The target was a DUF2624 domain-containing protein from Bacillaceae.

Target sequence: MNEFTKRIMMNKLKELTAKEVLEYSQKFHLTISKTQAQAITNHLKNSKFDPTISEDRVKMFKKLAKITDMETANACQQLFQKLIKEYRIEHYFH

Starting nanobody, numbered sequentially along the chain: QWQLVESGGGLVQAGGSLRLSCTASGFTLSNYINGWYRQTAGNEREWVAFIFRRGTTDYADSVKGRFTISRDNAKNTVYLQMNSLKPEDTAVYYCATFEDYPLSFSVKVAYWGQGTPVTVSS

The two are predicted to dock like this:
Amino acid sequence: MNEFTKRIMMNKLKELTAKEVLEYSQKFHLTISKTQAQAITNHLKNSKFDPTISEDRVKMFKKLAKITDMETANACQQLFQKLIKEYRIEHYFH
Amino acid sequence: QWQLVESGGGLVQAGGSLRLSCTASGFTLSNYINGWYRQTAGNEREWVAFIFRRGTTDYADSVKGRFTISRDNAKNTVYLQMNSLKPEDTAVYYCATFEDYPLSFSVKVAYWGQGTPVTVSS
């Protein structure tokens, strides 16, 4: 994945709102609370990582679990997997 | 009818400044990702700057620190303030609005402006 595409992705993640997370969770039949959605989006906004690199994603999820809980981190991971399938972008993620 | 109209281009001496404007009609700019591209003769359009729906910005390395993208939502207008201009900045500058697919990494321009030429003389 080129640097331009990564920049677009990171900026979109930084702008993701808790309302949007809740809307996607309902679409994908995931149980995500408003508090969890706020924690997820705050963490994404404040993080620097390459979401296409598995090691960076694992670090991001581990940090989220530490500052919140494992349930929130698992919800974020499930949402991520559903979103990349919905938009057919799995091939960018390793 | 959806339109993007650029203005502000022209001839300027190296080291000078220009401000480009892009006004949208028929839609609200802040609902989309907006950007500036530029094109020199014989080359593909290259991105210059982006402003995202909620105001996050990003710049090509060649213009960082010299160019600033901004948006005035009340005027439905995106600006590119170009300072410390170099002859290498000579190009036709295009305003662009993107299809906004959440978490999409495919960048597809939905609308282009007509272009505004900028010439930087040495």

All structures and binding effects described here were predicted by computation, not measured in a laboratory.

Given Leu103→Phe and Phe105→Lys in the binder's CDR3, the model expected diminished binding. Leu103 had rested against target Leu13 and Leu83, while Phe105 had covered target Thr5, Met9, Ile89, Tyr92 and Phe93. The variant had no reliable pose. A charged lysine probably suited that largely nonpolar patch poorly, though either replacement could have been responsible.

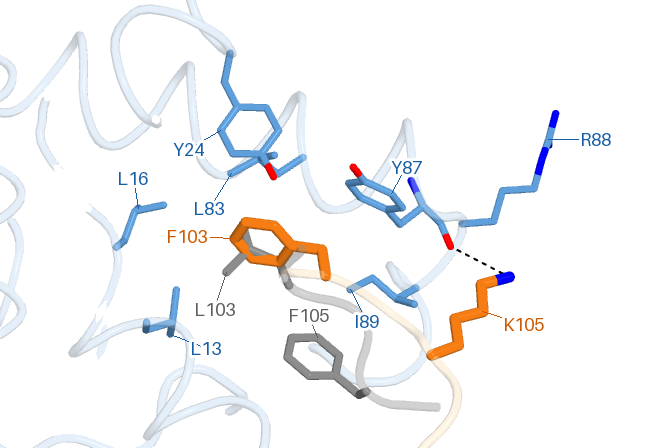
Leu103→Phe and Phe105→Lys near target Leu13, Leu83 and Ile89, with old side chains gray, new ones orange and target residues blue. Only one of the repeated predictions is pictured each time, with dashes for its possible hydrogen bonds; the description keeps to bonds found in a majority of the models.

Predicted binding with Phe50→Pro and Phe52→Arg in CDR2 worsened sharply. Phe50 had lain against target Phe4 and Ile8, and Phe52 against target Ile8, Asn11 and Glu15. The model could not place this variant confidently. Both rings around target Ile8 were gone, and proline may also have distorted the binder's strand.

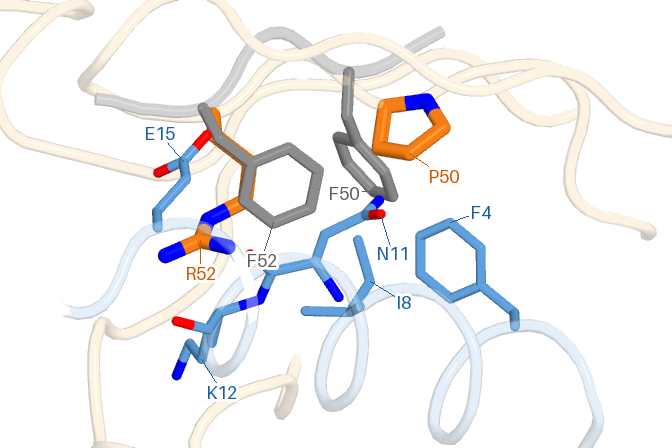
Phe50→Pro and Phe52→Arg near target Phe4, Ile8, Asn11 and Glu15.

The next variant paired Phe50→Asn with Arg53→Asp; relative to the working design, still the starting nanobody, computed binding deteriorated greatly. Arg53, in CDR2, had made a backbone hydrogen bond to target Glu15 and a salt bridge to target Glu20. No dependable pose emerged, but aspartate would likely repel those acids, and asparagine would offer little of Phe50's nonpolar surface.

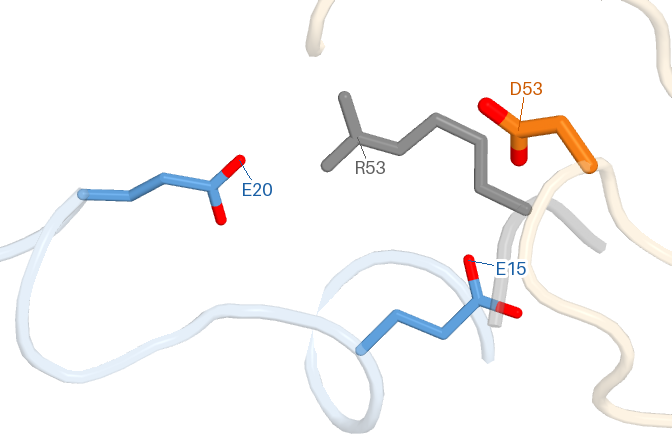
Arg53→Asp beside target Glu15 and Glu20.

Given Thr56→Ala in CDR2 and Ser104→Tyr in CDR3, weaker binding was expected. Thr56 had touched target Asn11 and held target Glu15 through side-chain and backbone hydrogen bonds, while Ser104's backbone had bonded to target Lys12. The new arrangement was uncertain; losing threonine's hydroxyl or accommodating tyrosine's bulk could each have been costly.

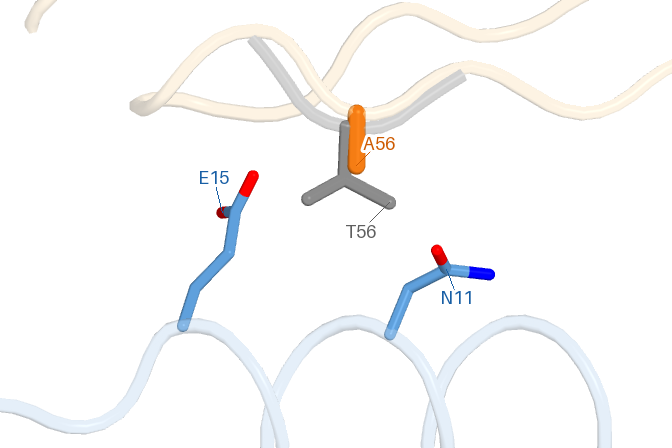
Thr56→Ala beside target Asn11 and Glu15.

Modelled binding with Thr57→Ser and Phe105→His worsened. Thr57, in CDR2, had only grazed target Asn11, whereas Phe105 had made broad nonpolar contact. The more polar histidine was therefore the likelier cause, although no trustworthy pose was available to support this.

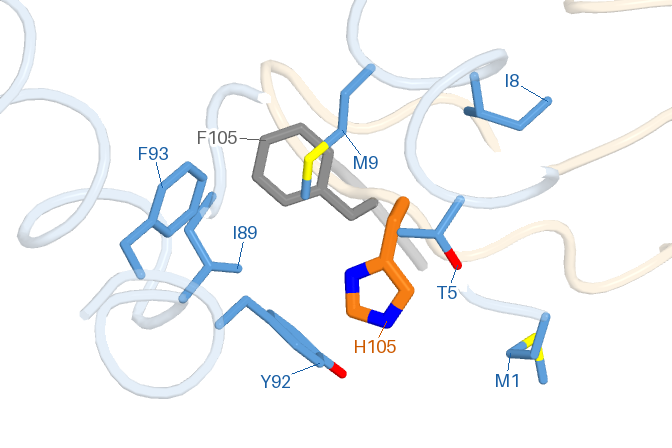
Phe105→His among target Thr5, Met9, Ile89, Tyr92 and Phe93.

For Arg53→Pro with Pro102→Gly, predicted binding persisted about unchanged, and the working design was kept. Pro53 lacked arginine's bonds to target Glu15 and Glu20 and merely brushed Glu15. In CDR3, Gly102 exchanged proline's contact with target Tyr87 for a backbone hydrogen bond to target Lys12. Either the effects offset each other or neither mattered much.

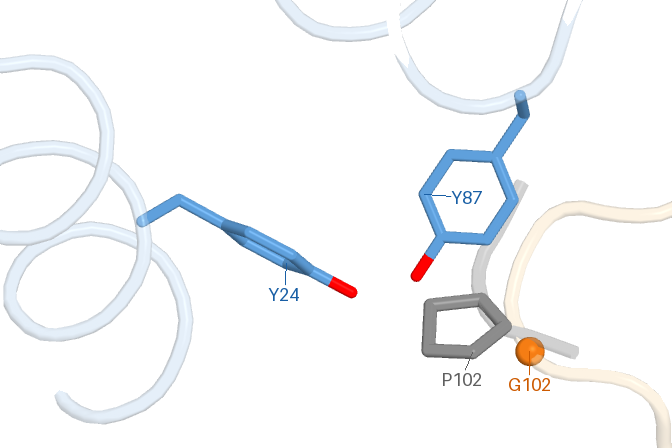
Pro102→Gly near target Tyr24 and Tyr87.

Given Phe50→Val and Val107→Trp, the model expected reduced binding. Phe50 and CDR3's Val107 had both leaned on target Phe4 and Ile8. The variant could not be positioned reliably. Enlarging one side chain apparently did not compensate for shrinking the other, even though both stayed hydrophobic.

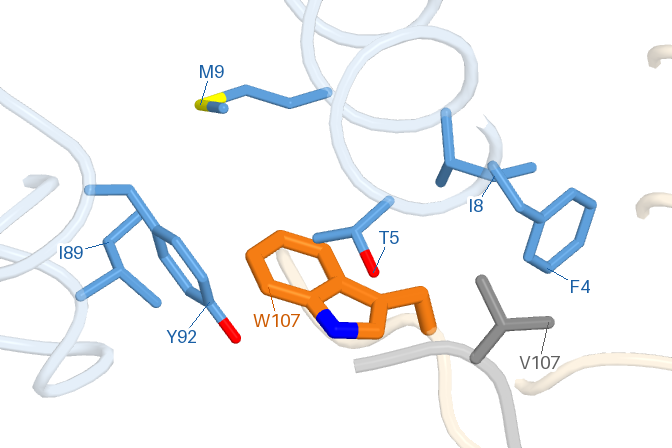
Val107→Trp near target Phe4, Thr5 and Ile8.

Predicted binding with Pro102→Gly and Phe105→Pro improved, and this variant became the working design. Gly102 again traded contact with target Tyr87 for a backbone bond to target Lys12. Pro105 kept target Thr5, Met9, Ile89 and Tyr92 covered but no longer reached Phe93. Elsewhere, binder Leu103 gained contact with target Leu16, while binder Phe52 and Val107 lost target Glu15 and Phe4, respectively. Flexible glycine and rigid, nonpolar proline may together have given the loop a better shape.

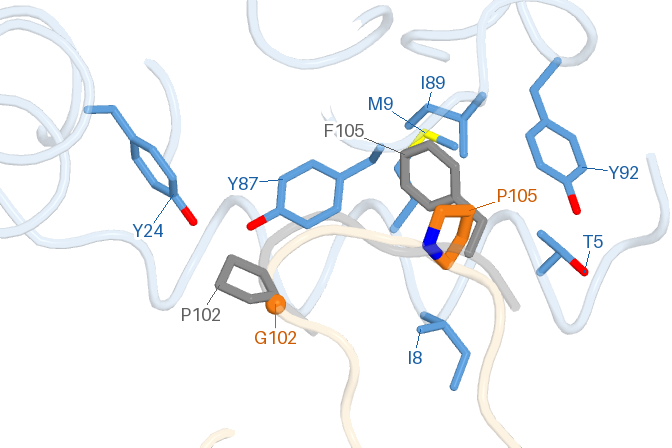
Pro102→Gly and Phe105→Pro near target Thr5, Met9, Tyr87, Ile89 and Tyr92.

Next came Leu29→Val in CDR1 and Tyr101→Arg in CDR3; relative to the working design, computed binding improved, and both were carried forward. Position 29 made no lasting target contact before or after, and position 101 only skimmed target Lys12 and Tyr87 in either form. The contacts did not explain the gain.

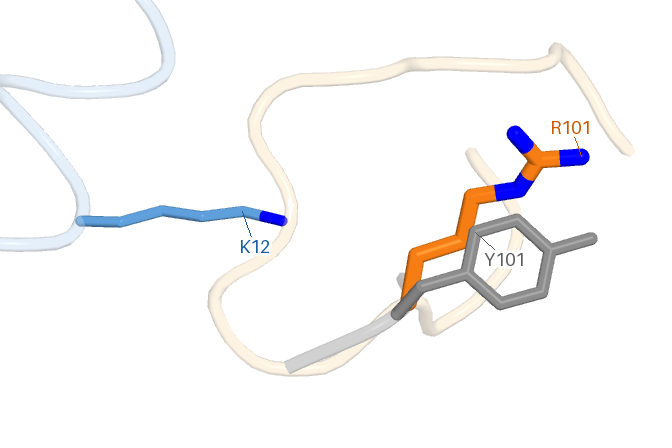
Tyr101→Arg beside target Lys12.

Given Arg101→Asn and Leu103→Phe, binding was expected to diminish. Asn101 stayed as peripheral as arginine. Leu103 had by now nestled among target Leu16, Tyr24, Leu83 and Tyr87, with a backbone hydrogen bond to Tyr87. Phe103 met target Leu13, Leu83 and Tyr87 without that bond, suggesting a poorer fit. Binder Lys64 also came close to the like charge of target Arg7.

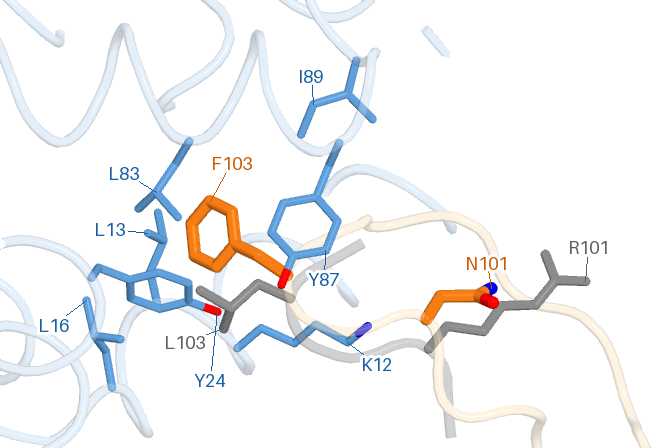
Arg101→Asn and Leu103→Phe near target Lys12, Leu16, Tyr24, Leu83 and Tyr87.

Modelled binding with Asp58→Glu in CDR2 and Arg101→Thr worsened. Asp58 had formed a salt bridge with target Arg7 and a hydrogen bond with target Asn11. Glu58 still touched Arg7 but made neither bond, while Thr101 gained a hydrogen bond to target Lys12. Glutamate's extra carbon may have put the same charge out of position.

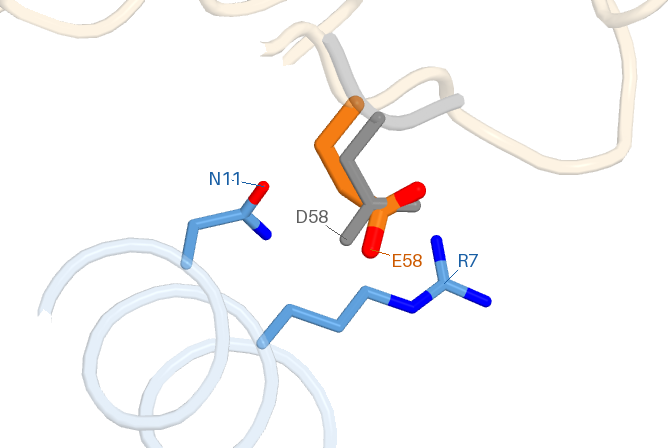
Asp58→Glu beside target Arg7 and Asn11.

For Leu103→Phe with Pro105→Phe, predicted binding fell far below that of the working design. Phe103 touched target Lys12, Leu13, Leu16, Tyr24 and Leu83 and made backbone bonds to target Tyr24 and Tyr87. Binder Asp100 gained a salt bridge to target Lys12, and binder Phe52 regained target Glu15. Phe105, however, kept only target Met9 and Ile89, losing Thr5 and Tyr92. The two rings may have strained the loop in a way that new contacts could not repay.

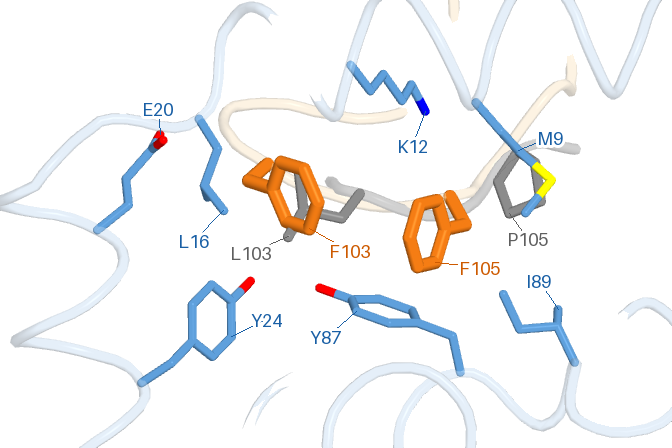
Leu103→Phe and Pro105→Phe near target Met9, Lys12, Leu16, Tyr24 and Ile89.

Given Gly55→Ala in CDR2 and Leu103→Asn, the model expected much weaker binding. Gly55's backbone had bonded to target Glu15, and Leu103 had filled a hydrophobic pocket. No convincing pose was found. Polar asparagine was probably costly to bury, and alanine may have disturbed the CDR2 turn.

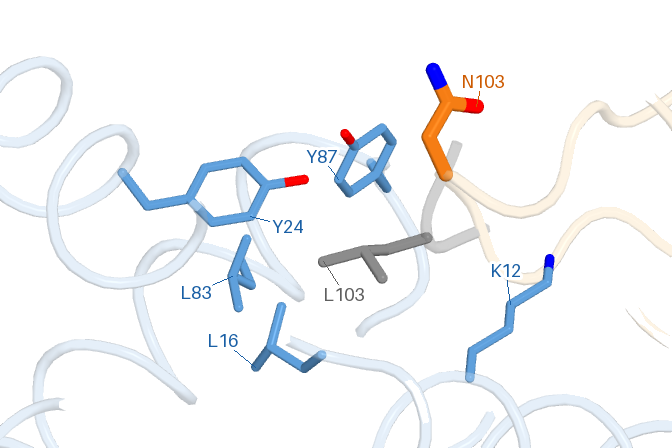
Leu103→Asn among target Leu16, Tyr24, Leu83 and Tyr87.

Computed binding with Phe50→Trp and Leu103→Arg worsened. Trp50 retained target Phe4 and Ile8 and added Arg7, but Arg103 kept only target Tyr87, as might happen if its charge avoided the pocket. The salt bridge from binder framework Asp61 to target Arg7 also disappeared, as did Gly102's bond to target Lys12.

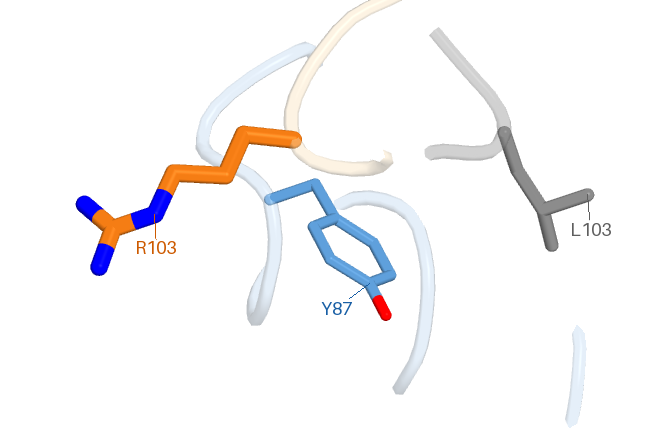
Leu103→Arg beside target Tyr87, with the old binder superimposed on the new pose.

Another variant combined Arg54→His in CDR2 with Pro105→Met; against the working design, predicted binding deteriorated steeply. Arg54 had hydrogen-bonded to target Glu15, lain along it and Thr17, and formed a salt bridge with target Glu20. The new pose was unresolved. Short, mostly neutral histidine would probably forfeit that bridge, and methionine would release proline's constraint on CDR3.

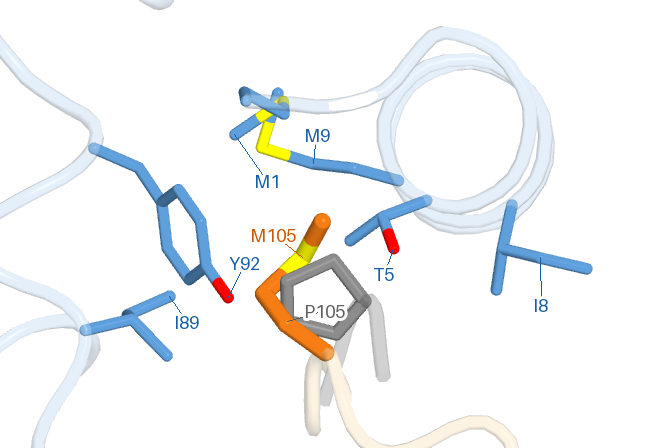
Pro105→Met among target Thr5, Met9, Ile89 and Tyr92.

Given Phe52→Lys and Leu103→Tyr, greatly diminished binding was expected. Phe52 had sat against target Ile8, Asn11 and Lys12. The model settled on no clear pose, but lysine may have been repelled by target Lys12, and tyrosine may have been too large or polar for leucine's pocket.

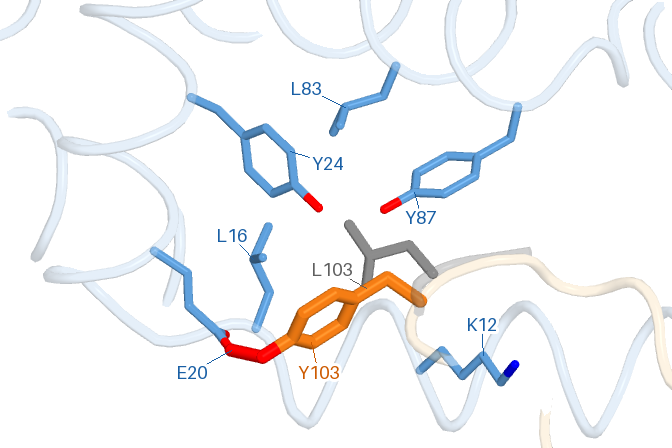
Leu103→Tyr among target Leu16, Tyr24, Leu83 and Tyr87.

Predicted binding with Ile33→Leu in CDR1 and Ser106→Asp in CDR3 improved greatly, and both entered the working design. Position 33 shifted from a faint contact with target Lys12 to one with target Ile8. Ser106 had had no stable partner, whereas Asp106 pressed against target Tyr92 and hydrogen-bonded to it. That interaction plausibly helped, although neither replacement was tested alone. The gain came despite binder Lys64 approaching target Arg7.

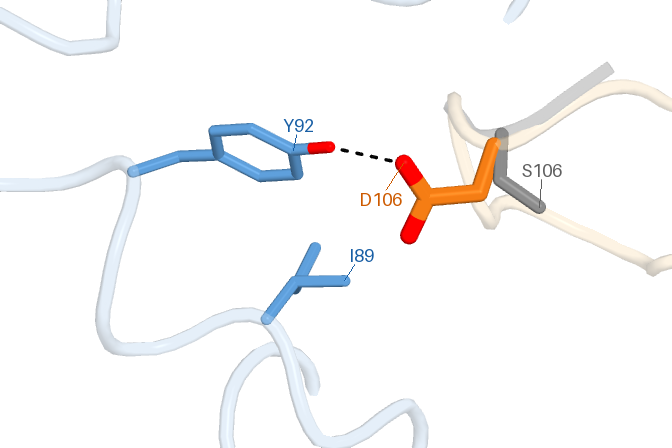
Ser106→Asp near target Ile89 and Tyr92.

This variant was the best overall and was predicted to bind far better than the starting nanobody. It carried Leu29→Val, Ile33→Leu, Tyr101→Arg, Pro102→Gly, Phe105→Pro and Ser106→Asp.

Final sequence: QWQLVESGGGLVQAGGSLRLSCTASGFTVSNYLNGWYRQTAGNEREWVAFIFRRGTTDYADSVKGRFTISRDNAKNTVYLQMNSLKPEDTAVYYCATFEDRGLSPDVKVAYWGQGTPVTVSS

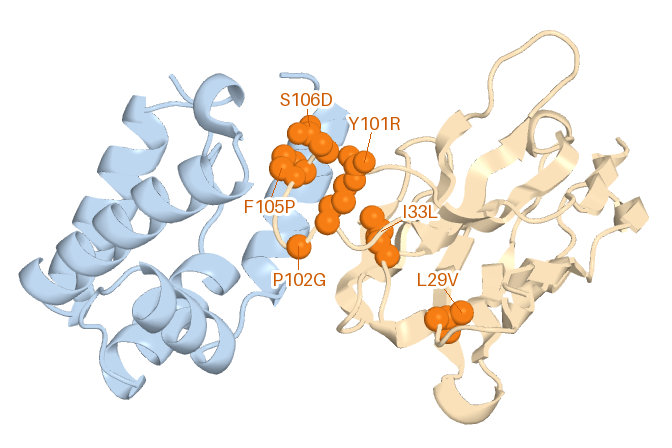
The final complex, with the target pale blue, the binder pale orange and side chains that differ from the start as orange spheres.

Because replacements came in pairs, preferences at single positions remained inferences. The predictions favored aromatic binder residues Trp47, Phe50 and Phe52, with a small Val107, along the target helix bearing Phe4 and Ile8. They also favored keeping the backbone of binder residues 53 to 56 and the Thr56 hydroxyl around target Glu15, a positive Arg54 facing target Glu20, and a short, acidic Asp58 facing target Arg7 and Asn11.

In CDR3, they favored a flexible Gly102 beside target Lys12, an aliphatic Leu103 in the pocket of target Leu16, Tyr24, Leu83 and Tyr87, a compact Pro105 over target Met9 and Ile89, and a hydrogen-bonding Asp106 at target Tyr92. They argued against replacing the binder's Phe50 or Phe52, lengthening the acid at 58, adding bulk at 104 or 107, placing aromatic, polar or charged side chains at 103, and putting lysine, histidine or methionine at 105.